# An antibody Fv against a Bacteroidota acyl-CoA-binding protein

The binder covers a helical face and an adjoining loop of this acyl-CoA-binding protein, a surface that mixes exposed hydrophobic side chains with polar and charged ones. All structures and binding outcomes here come from a computational model, with nothing measured.

Target: MTIEEQFEIAKQKILTLEEKPGNETMLELYRFNKQAIVGDLNIDPPKMFDFVAAAKYNAWKSVTGMSREEAMSKYINLVETLTENKRKMY

Starting Fv: VH: QVQLVQSGSELKKPGASVKVSCKASGYTITSNKMNWVRQAPGQGLEWMGWIKEGIGLTTYAQGFTGRFVFSLDTSVSTAYLQISSLKAEDTAVYYCARALYERRGGKVGPLGMDVWGQGTTVTVSS VL: DIQMTQSPSTLSASVGDRVTITCRASQSISSYLAWYQQKPGKAPKLLIYKASTLQSGVPSRFSGSGSGTEFTLTISSLQPDDFATYYCQQLYNIYGTFGQGTKLEIK

Structure prediction before any mutation:
């Protein structure tokens, strides 16, 4: 199974969580997904008062230079941690 | 009555670390961004970034993304700037400054940095 | 990112003169601009925010104007207390970029 296939499976698995992950975890999922799909940060800085956009922007910027394969791997590992914590998983 | 009081001057050798404190009084430190501003001798103001309470709410200017770390301790209403692996070029006055926002009718607009600390001189020399 | 360019870098003037300092942004920042005054050995002081609104306690001889990319700070009749360095700052995005400063000196 290729890393790309594992990544796509992980994106489907995250949709099966009973509870939404906390803000820190959601931001980690966001940054690895953006880096994996798009690559390095390529948007304009958000407006001064838009704190949600600021947090996302800062998170994506923090992984500048991370390879697509590494970003996919970190995303996959994070999803496995979130879904493996439940005894009810396979 | 709103005040920002910074820690005293520091004399350091290259390679050391320093932690500058900025204690807030007269307002709730978590309500606003806290900015850090550097001014090297004879130079202009250089914006370093800001911190606000919240996940992912720390922004560093380009050039300040390595050895510079902002933190907050809300239990003592204090912001901190930590500089590691000090270099001679880090010699400067460091200011903390509160960013003010206008909140009116659900709108949020930036106003400016209305309260400044007195500055902390950090000198790095052999 | 947004670059802020002030002109002139140094300005010599006499008490009673009308002086104007200019700040230019590399892209539109709407009216999200602040002006600061700094005297040697002192922290900066906010003068003007939102391009043209006077901060409380600032003398009325100070005024600001402009929007978009061009901004001015005007002192209508220069007083001895006004000899200082002046900075503009953009507050449009999450980076709070300063201009390089304008030193106002006694002639």
């Amino acid at each position: 199974m290729t890393i790309e296939e594992q990544f796509e499976i992980a994106k489907q698995k995250i949709l099966t969580l009973e509870e939404k992950p906390g803000n820190e975890t959601m931001l980690e999922l966001y940054r690895f997904n953006k880096q994996a799909i798009v690559g390095d940060l390529n948007i304009d800085p958000p407006k001064m008062f838009d704190f949600v956009a600021a947090a996302k922007y800062n998170a994506w910027k923090s992984v500048t230079g991370m390879s697509r394969e590494e970003a996919m791997s970190k995303y996959i590992n994070l999803v496995e941690t979130l879904t493996e914590n439940k005894r009810k998983m396979y | 009555q709103v005040q920002l009081v910074q820690s005293g001057s520091e004399l350091k050798k290259p390679g050391a670390s320093v932690k500058v404190s900025c204690k807030a009084s007269g307002y709730t430190i978590t309500s606003n961004k806290m900015n850090w501003v550097r001014q090297a001798p004879g130079q202009g103001l250089e914006w370093m970034g800001w911190i606000k309470e919240g996940i992912g709410l720390t922004t560093y200017a380009q050039g300040f993304t390595g050895r510079f770390v902002f933190s907050l301790d809300t239990s003592v209403s204090t912001a901190y700037l930590q500089i590691s692996s000090l270099k001679a070029e880090d010699t400067a006055v460091y200011y903390c400054a509160r960013a003010l926002y206008e909140r009116r009718g659900g709108k949020v607009g930036p106003l400016g940095m209305d309260v400044w600390g007195q500055g902390t001189t950090v000198t790095v020399s052999s | 990112d947004i670059q802020m360019t002030q002109s002139p870098s140094t300005l010599s003037a006499s008490v009673g003169d009308r002086v104007t300092i200019t700040c230019r942004a590399s892209q539109s920042i709407s009216s999200y601009l602040a002006w600061y005054q700094q005297k040697p050995g002192k922290a900066p002081k906010l003068l003007i925010y939102k391009a043209s609104t006077l901060q409380s306690g600032v003398p009325s001889r100070f005024s600001g104007s402009g929007s978009g990319t061009e901004f001015t700070l005007t002192i209508s009749s220069l007083q001895p207390d006004d000899f200082a360095t002046y900075y503009c700052q953009q507050l449009y995005n999450i980076y709070g970029t300063f201009g390089q400063g304008t030193k106002l000196e006694i002639k």

Numbering runs sequentially along each chain. Binder residues are labeled heavy-chain or light-chain, and unlabeled residues belong to the target.

## CDR-H2 and the helical face

The first mutant combines heavy-chain Ile55Ala and Val108Glu, whose original side chains pack on Glu24 and Leu27, and on Phe49, respectively. It comes out ahead in the prediction and becomes the best design so far. The alanine touches Asn23 and Glu24, the glutamate has no steady partner, and heavy-chain Lys33 loses its hydrogen bond to Met48. A smaller residue may fit better beside the helix, though neither replacement is isolated.

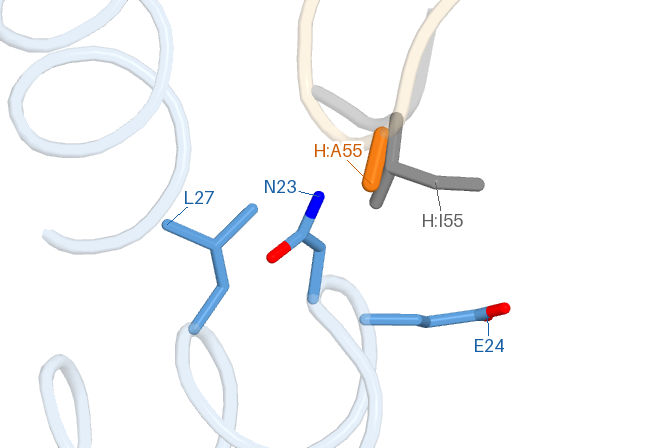
Heavy-chain Ile55Ala near Asn23, Glu24 and Leu27, with the old side chain gray, the new one orange and target residues blue. The close-ups each come from a single predicted structure, whose polar contacts are dashed; the text goes by what most predictions agree on, which may be fewer bonds.

Next come heavy-chain Ala55Ile, Thr58Ser and Tyr101Leu. The old residues respectively touch Asn23 and Glu24, bond through the backbone to Asn58, and pack on Phe49. This mutant is predicted to bind far more weakly. The model cannot place it reliably, so contacts offer no explanation.

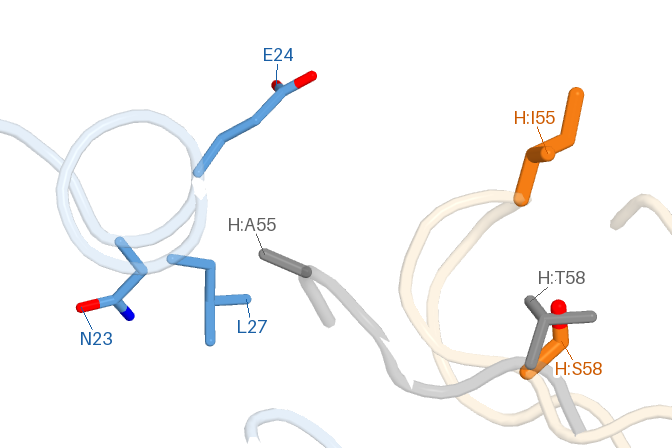
Heavy-chain Ala55Ile and Thr58Ser overlaid on the earlier pose, near Asn23, Glu24 and Leu27.

Heavy-chain Leu57Trp and Pro110Met join light-chain Tyr92Gln. The leucine rests on Phe51 and Ala55, the proline on Phe49, and the tyrosine on Lys47, with a backbone bond to Met48. The combination is predicted to be strongly deleterious. No dependable pose emerges, so crowding by tryptophan is only a guess.

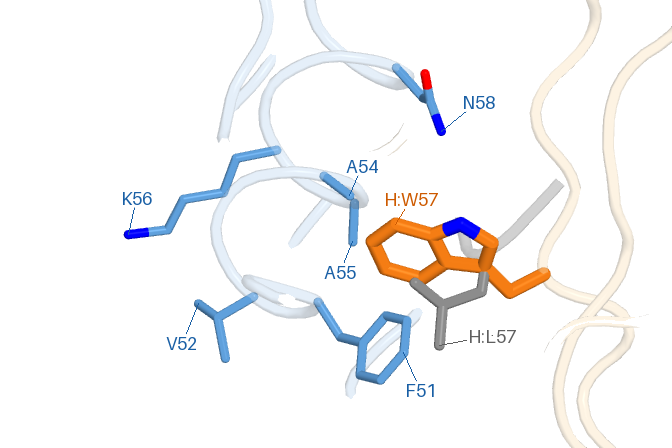
Heavy-chain Leu57Trp overlaid on the earlier pose, near Phe51, Ala54 and Ala55.

## The Met48–Phe51 loop and its flanks

Heavy-chain Lys33Pro alone replaces a lysine lying against Met48 and Phe51. It is expected to enhance affinity greatly and is carried forward. Proline packs on Phe49 and Phe51, while light-chain Leu91 slips away from Met48. A compact nonpolar ring probably suits this aromatic patch better than a charge that has lost its hydrogen bond.

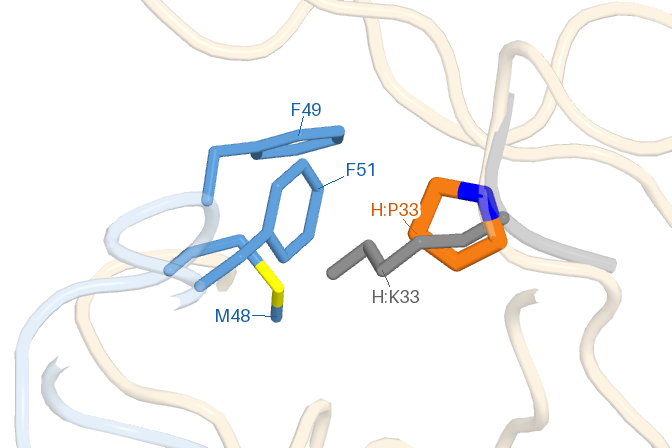
Heavy-chain Lys33Pro beside Met48, Phe49 and Phe51.

Heavy-chain Gly56Val accompanies light-chain Asn93Tyr and Gly96Val, at positions that respectively bond to Asn58 through the backbone, pack on Pro45 and graze Met48. The mutant comes out far behind in the prediction. Its placement is too uncertain to show which replacement matters.

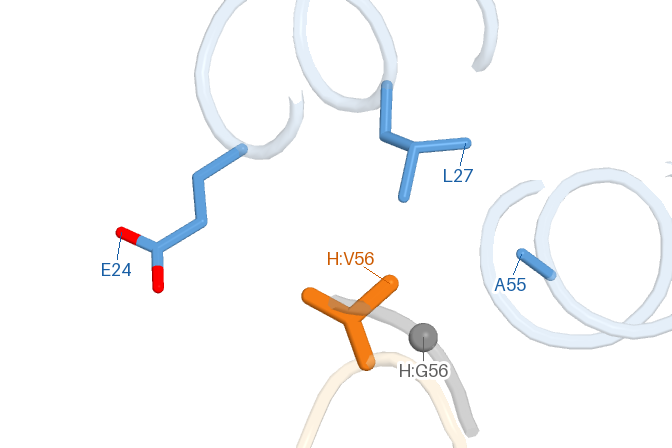
Heavy-chain Gly56Val overlaid on the earlier pose, near Glu24, Leu27 and Ala55.

The same heavy-chain glycine changes in Gly56Asn, together with light-chain Asn93Val and Ile94Arg. The asparagine being replaced touches Pro45, and the isoleucine packs on Pro46 and Tyr57. Much weaker binding is predicted. Heavy-chain Asn56 and light-chain Arg94 add hydrogen bonds to Glu24 and Asn58, respectively, but the valine leaves Pro45, as does light-chain Tyr95, and heavy-chain Ala55 loses its contacts. Disturbed packing may outweigh the new bonds.

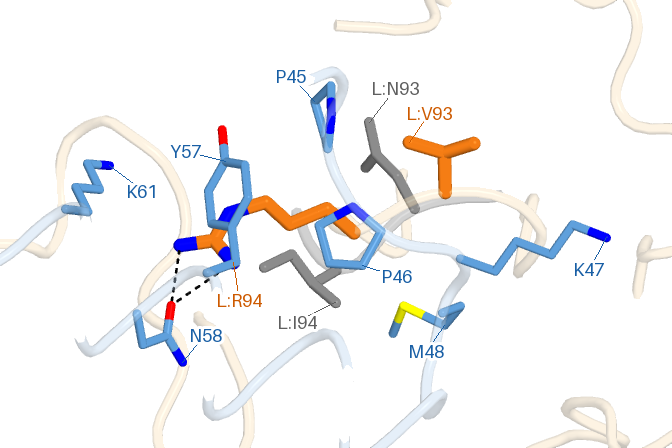
Light-chain Ile94Arg and Asn93Val near Pro45, Pro46, Tyr57 and Asn58.

Heavy-chain Asn32His changes a residue with no steady target contact. It is expected to reduce affinity. Histidine finds no partner either, so the contacts leave this unexplained.

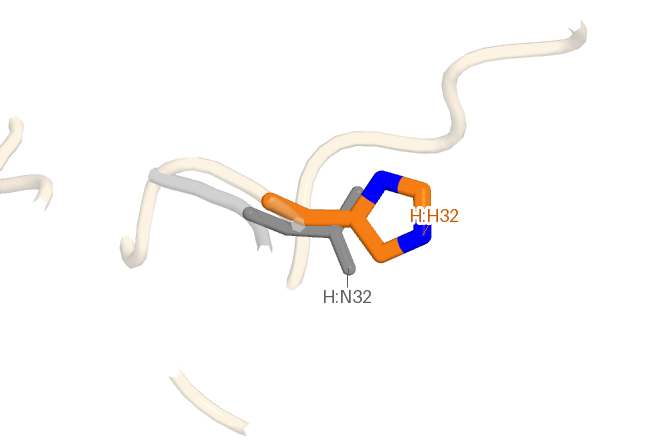
Heavy-chain Asn32His, with no target residue close enough to draw.

## Around Phe51, Tyr57 and Asn58

Heavy-chain Leu57Gln puts an amide where leucine packs on Phe51 and Ala55. The replacement is predicted to be strongly deleterious. Glutamine keeps Phe51 but loses Ala55, heavy-chain Gly56 loses its bond to Asn58, and heavy-chain Ala55 lets go of the target. This nonpolar spot apparently needs leucine to seat the whole CDR-H2 loop.

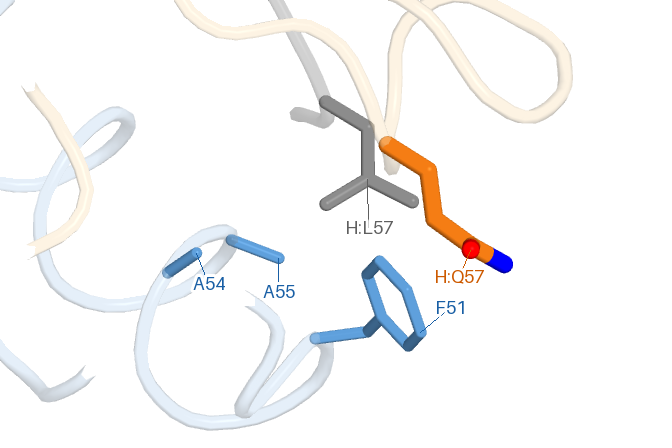
Heavy-chain Leu57Gln beside Phe51, Ala54 and Ala55.

Heavy-chain Tyr101Trp, at a Phe49 contact, comes with light-chain Leu91Ser and Tyr95Phe. The leucine only brushes Met48, while light-chain Tyr95 packs on Pro45 and Tyr57 and hydrogen-bonds to Lys61. The mutant is predicted to bind far more weakly. Tryptophan spreads over Met48, Phe49 and Phe51, but heavy-chain Pro33 loses Phe49. Phenylalanine preserves the tyrosine's packing without its Lys61 bond, so the missing hydroxyl may contribute.

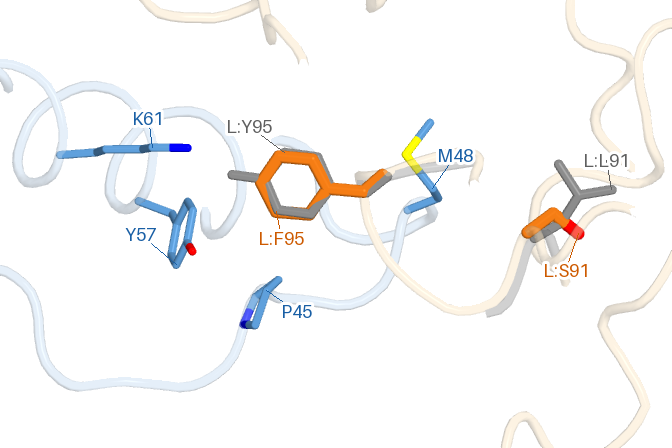
Light-chain Tyr95Phe and Leu91Ser near Pro45, Met48, Tyr57 and Lys61.

Heavy-chain Thr58Tyr and light-chain Asn93Glu alter a backbone partner of Asn58 and a residue resting on Pro45. A large drop in affinity is expected. Tyrosine keeps the backbone bond and packs on Asn58, but heavy-chain Thr59 loses its own bond there, and glutamate leaves Pro45. Either loss could be responsible.

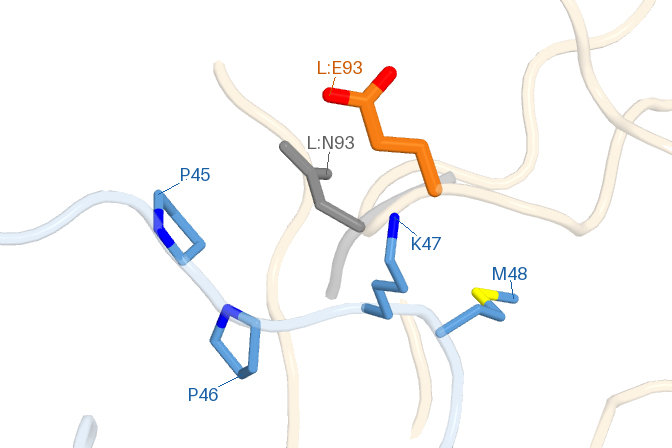
Light-chain Asn93Glu near Pro45, Pro46, Lys47 and Met48.

Heavy-chain Ala55Ile, Tyr101Leu and Pro110Val change the contact with Asn23 and Glu24 and the tyrosine and proline lying on Phe49. This mutant falls far behind in the prediction. Isoleucine reaches Glu24 and Leu27, leucine has no steady contact, and valine sits on Met48. Heavy-chain Pro33 also leaves Phe49, and uncovering that ring is plausibly costly.

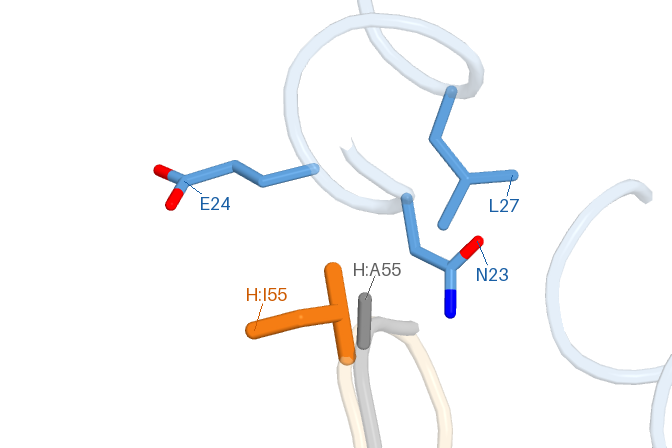
Heavy-chain Ala55Ile near Asn23, Glu24 and Leu27.

## The helices and the Pro45 loop

Heavy-chain Gly56Phe, Glu108Val and Pro110Val come next. The glycine offers only its backbone bond to Asn58, the glutamate has no steady partner, and the proline touches Phe49. The mutant is predicted to bind more tightly and becomes the best design so far. Phenylalanine keeps the bond and packs on Leu27, Arg31, Ala55, Asn58 and Ala59. Both valines touch Phe49, and heavy-chain Tyr101 gains Phe51. Broader nonpolar coverage probably helps, though the credit cannot be divided.

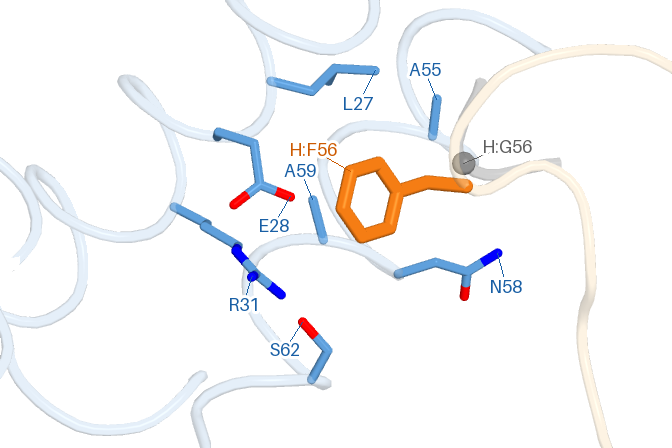
Heavy-chain Gly56Phe among Leu27, Arg31, Ala55, Asn58 and Ala59.

Light-chain Gly96Thr adds a side chain where glycine skims Met48. It is predicted to be neutral and is not kept. Threonine does pack on Met48, apparently to little effect.

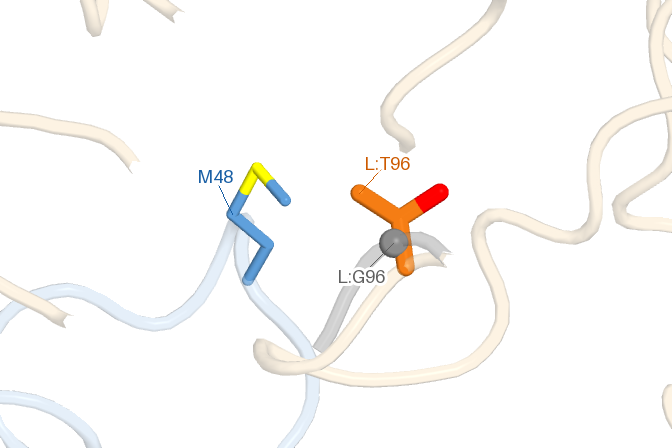
Light-chain Gly96Thr beside Met48.

Heavy-chain Val110Pro, at Phe49, is paired with light-chain Tyr95Arg, at Pro45, Tyr57 and Lys61. The pair is expected to reduce affinity sharply. Proline shifts to Met48, while arginine keeps only the Pro45 packing and brings positive charge close to Lys61. Repulsion and lost aromatic packing are plausible causes.

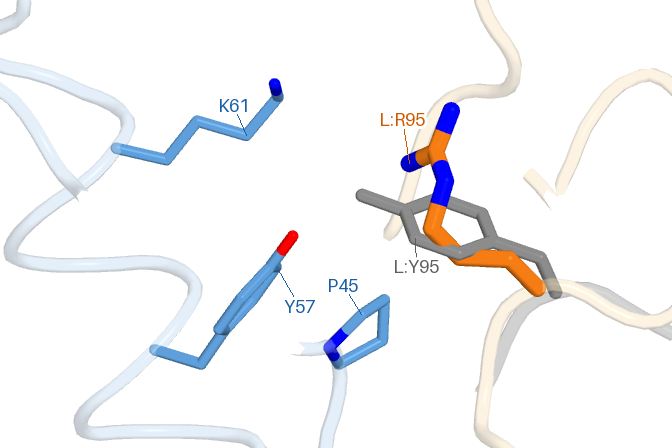
Light-chain Tyr95Arg near Pro45, Tyr57 and Lys61.

Heavy-chain Ala55Arg and Leu57Met join light-chain Leu91Phe. The alanine touches Glu24, the heavy-chain leucine packs on Phe51 and Ala55, and the light-chain leucine grazes Met48. Predicted binding is much weaker. Arginine forms salt bridges with Glu24 and Glu28 but sits near the like-charged Arg31. Methionine loses Ala55, heavy-chain Phe56 stops packing on Asn58, and light-chain Tyr95 leaves Tyr57. The salt bridges seemingly cannot offset these disruptions.

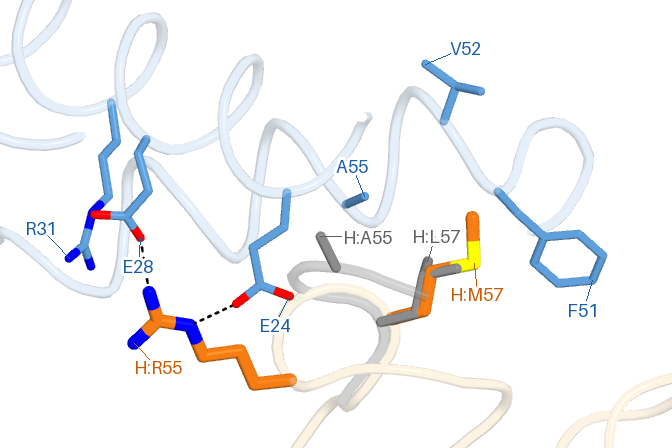
Heavy-chain Ala55Arg and Leu57Met near Glu24, Glu28, Arg31 and Phe51, with the old binder overlaid on the new pose.

## The rims at Lys47 and Glu24

Light-chain Tyr32Ser and Tyr92Thr replace a tyrosine without steady contacts and one that packs on Lys47 and bonds to the Met48 backbone. Together they are predicted to be strongly deleterious. Threonine keeps neither interaction, and the heavy chain loses packing on Glu24 and Asn58. The ring against Lys47 may help align the loop backbones.

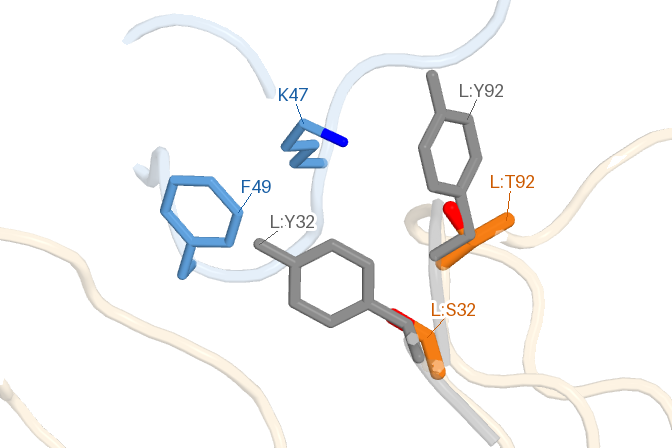
Light-chain Tyr92Thr and Tyr32Ser near Lys47 and Phe49.

Heavy-chain Ala55Ile now appears alone, where alanine touches Glu24. It comes out far behind in the prediction. Isoleucine scarcely reaches Glu24, and heavy-chain Phe56 stops packing on Asn58. The branched side chain probably prevents close seating against the helices.

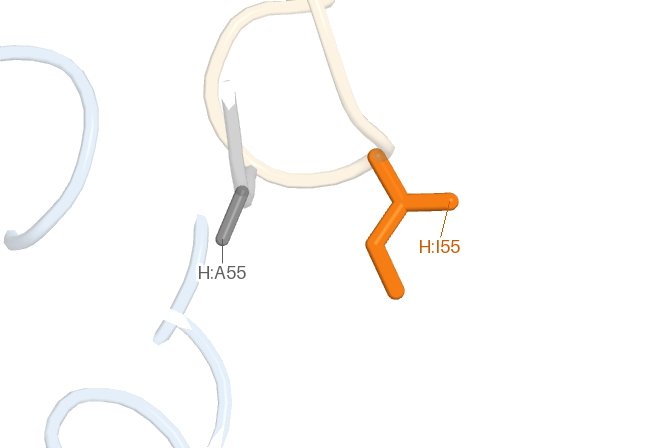
Heavy-chain Ala55Ile with the old binder overlaid on the new pose, and no target residue close enough to draw.

Heavy-chain Val108His, on Phe49, accompanies light-chain Tyr92Leu, at Lys47 and Met48. This mutant is predicted to bind far more weakly. Histidine retains Phe49, but leucine loses the Lys47 packing and Met48 bond, and heavy-chain packing on Glu24 and Asn58 again disappears. The resemblance to the threonine mutant implicates the missing tyrosine, without isolating it.

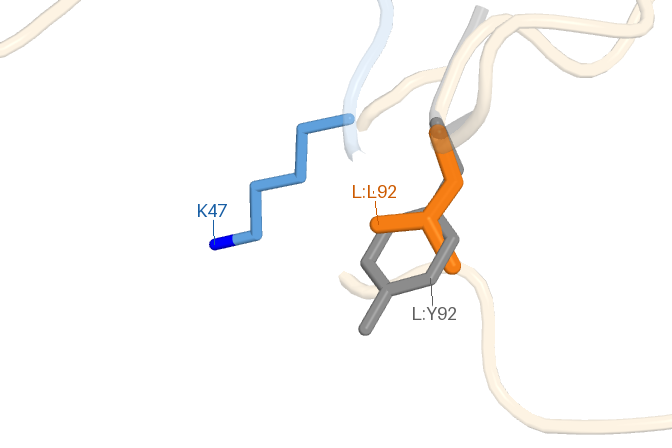
Light-chain Tyr92Leu beside Lys47.

## The interface as a whole

The best design overall carries heavy-chain Lys33Pro, Ile55Ala, Gly56Phe and Pro110Val, with heavy-chain Val108 restored and the light chain unchanged. It is predicted to bind far more tightly than the start, in a confidently modeled pose.

Final Fv: VH: QVQLVQSGSELKKPGASVKVSCKASGYTITSNPMNWVRQAPGQGLEWMGWIKEGAFLTTYAQGFTGRFVFSLDTSVSTAYLQISSLKAEDTAVYYCARALYERRGGKVGVLGMDVWGQGTTVTVSS VL: DIQMTQSPSTLSASVGDRVTITCRASQSISSYLAWYQQKPGKAPKLLIYKASTLQSGVPSRFSGSGSGTEFTLTISSLQPDDFATYYCQQLYNIYGTFGQGTKLEIK

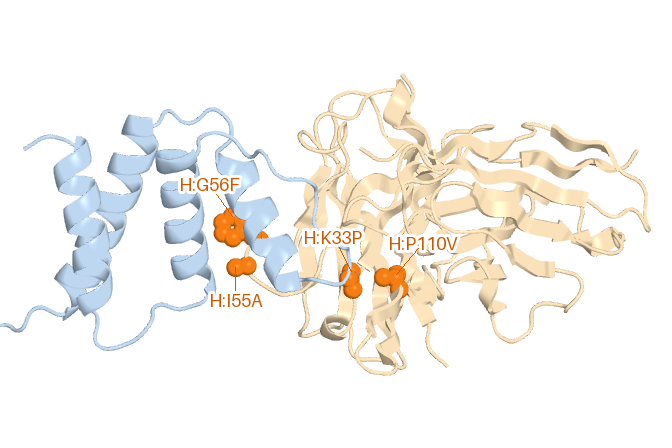
The final complex, with the target pale blue, the binder pale orange and side chains that differ from the start as orange spheres.

The predictions favor nonpolar coverage of Phe49 and Phe51, supplied by heavy-chain Pro33, Leu57, Tyr101, Val108 and Val110, with heavy-chain Trp50 and Lys52 also against Phe51. On the helices, they favor small heavy-chain Ala55 beside aromatic Phe56, with heavy-chain Phe56, Thr58 and Thr59 hydrogen-bonding to Asn58. Along the loop, they favor keeping light-chain Tyr92 on Lys47, Asn93 on Pro45, Ile94 on Pro46, and Tyr95 on Tyr57 with its hydroxyl available to Lys61.

The clearest things to avoid, each tested alone, are lysine at heavy-chain 33, isoleucine at heavy-chain 55, glutamine at heavy-chain 57 and, less severely, histidine at heavy-chain 32. Combined replacements also argue against positive charge beside Lys61, losing either CDR-L3 tyrosine, and trading established packing for new polar bonds.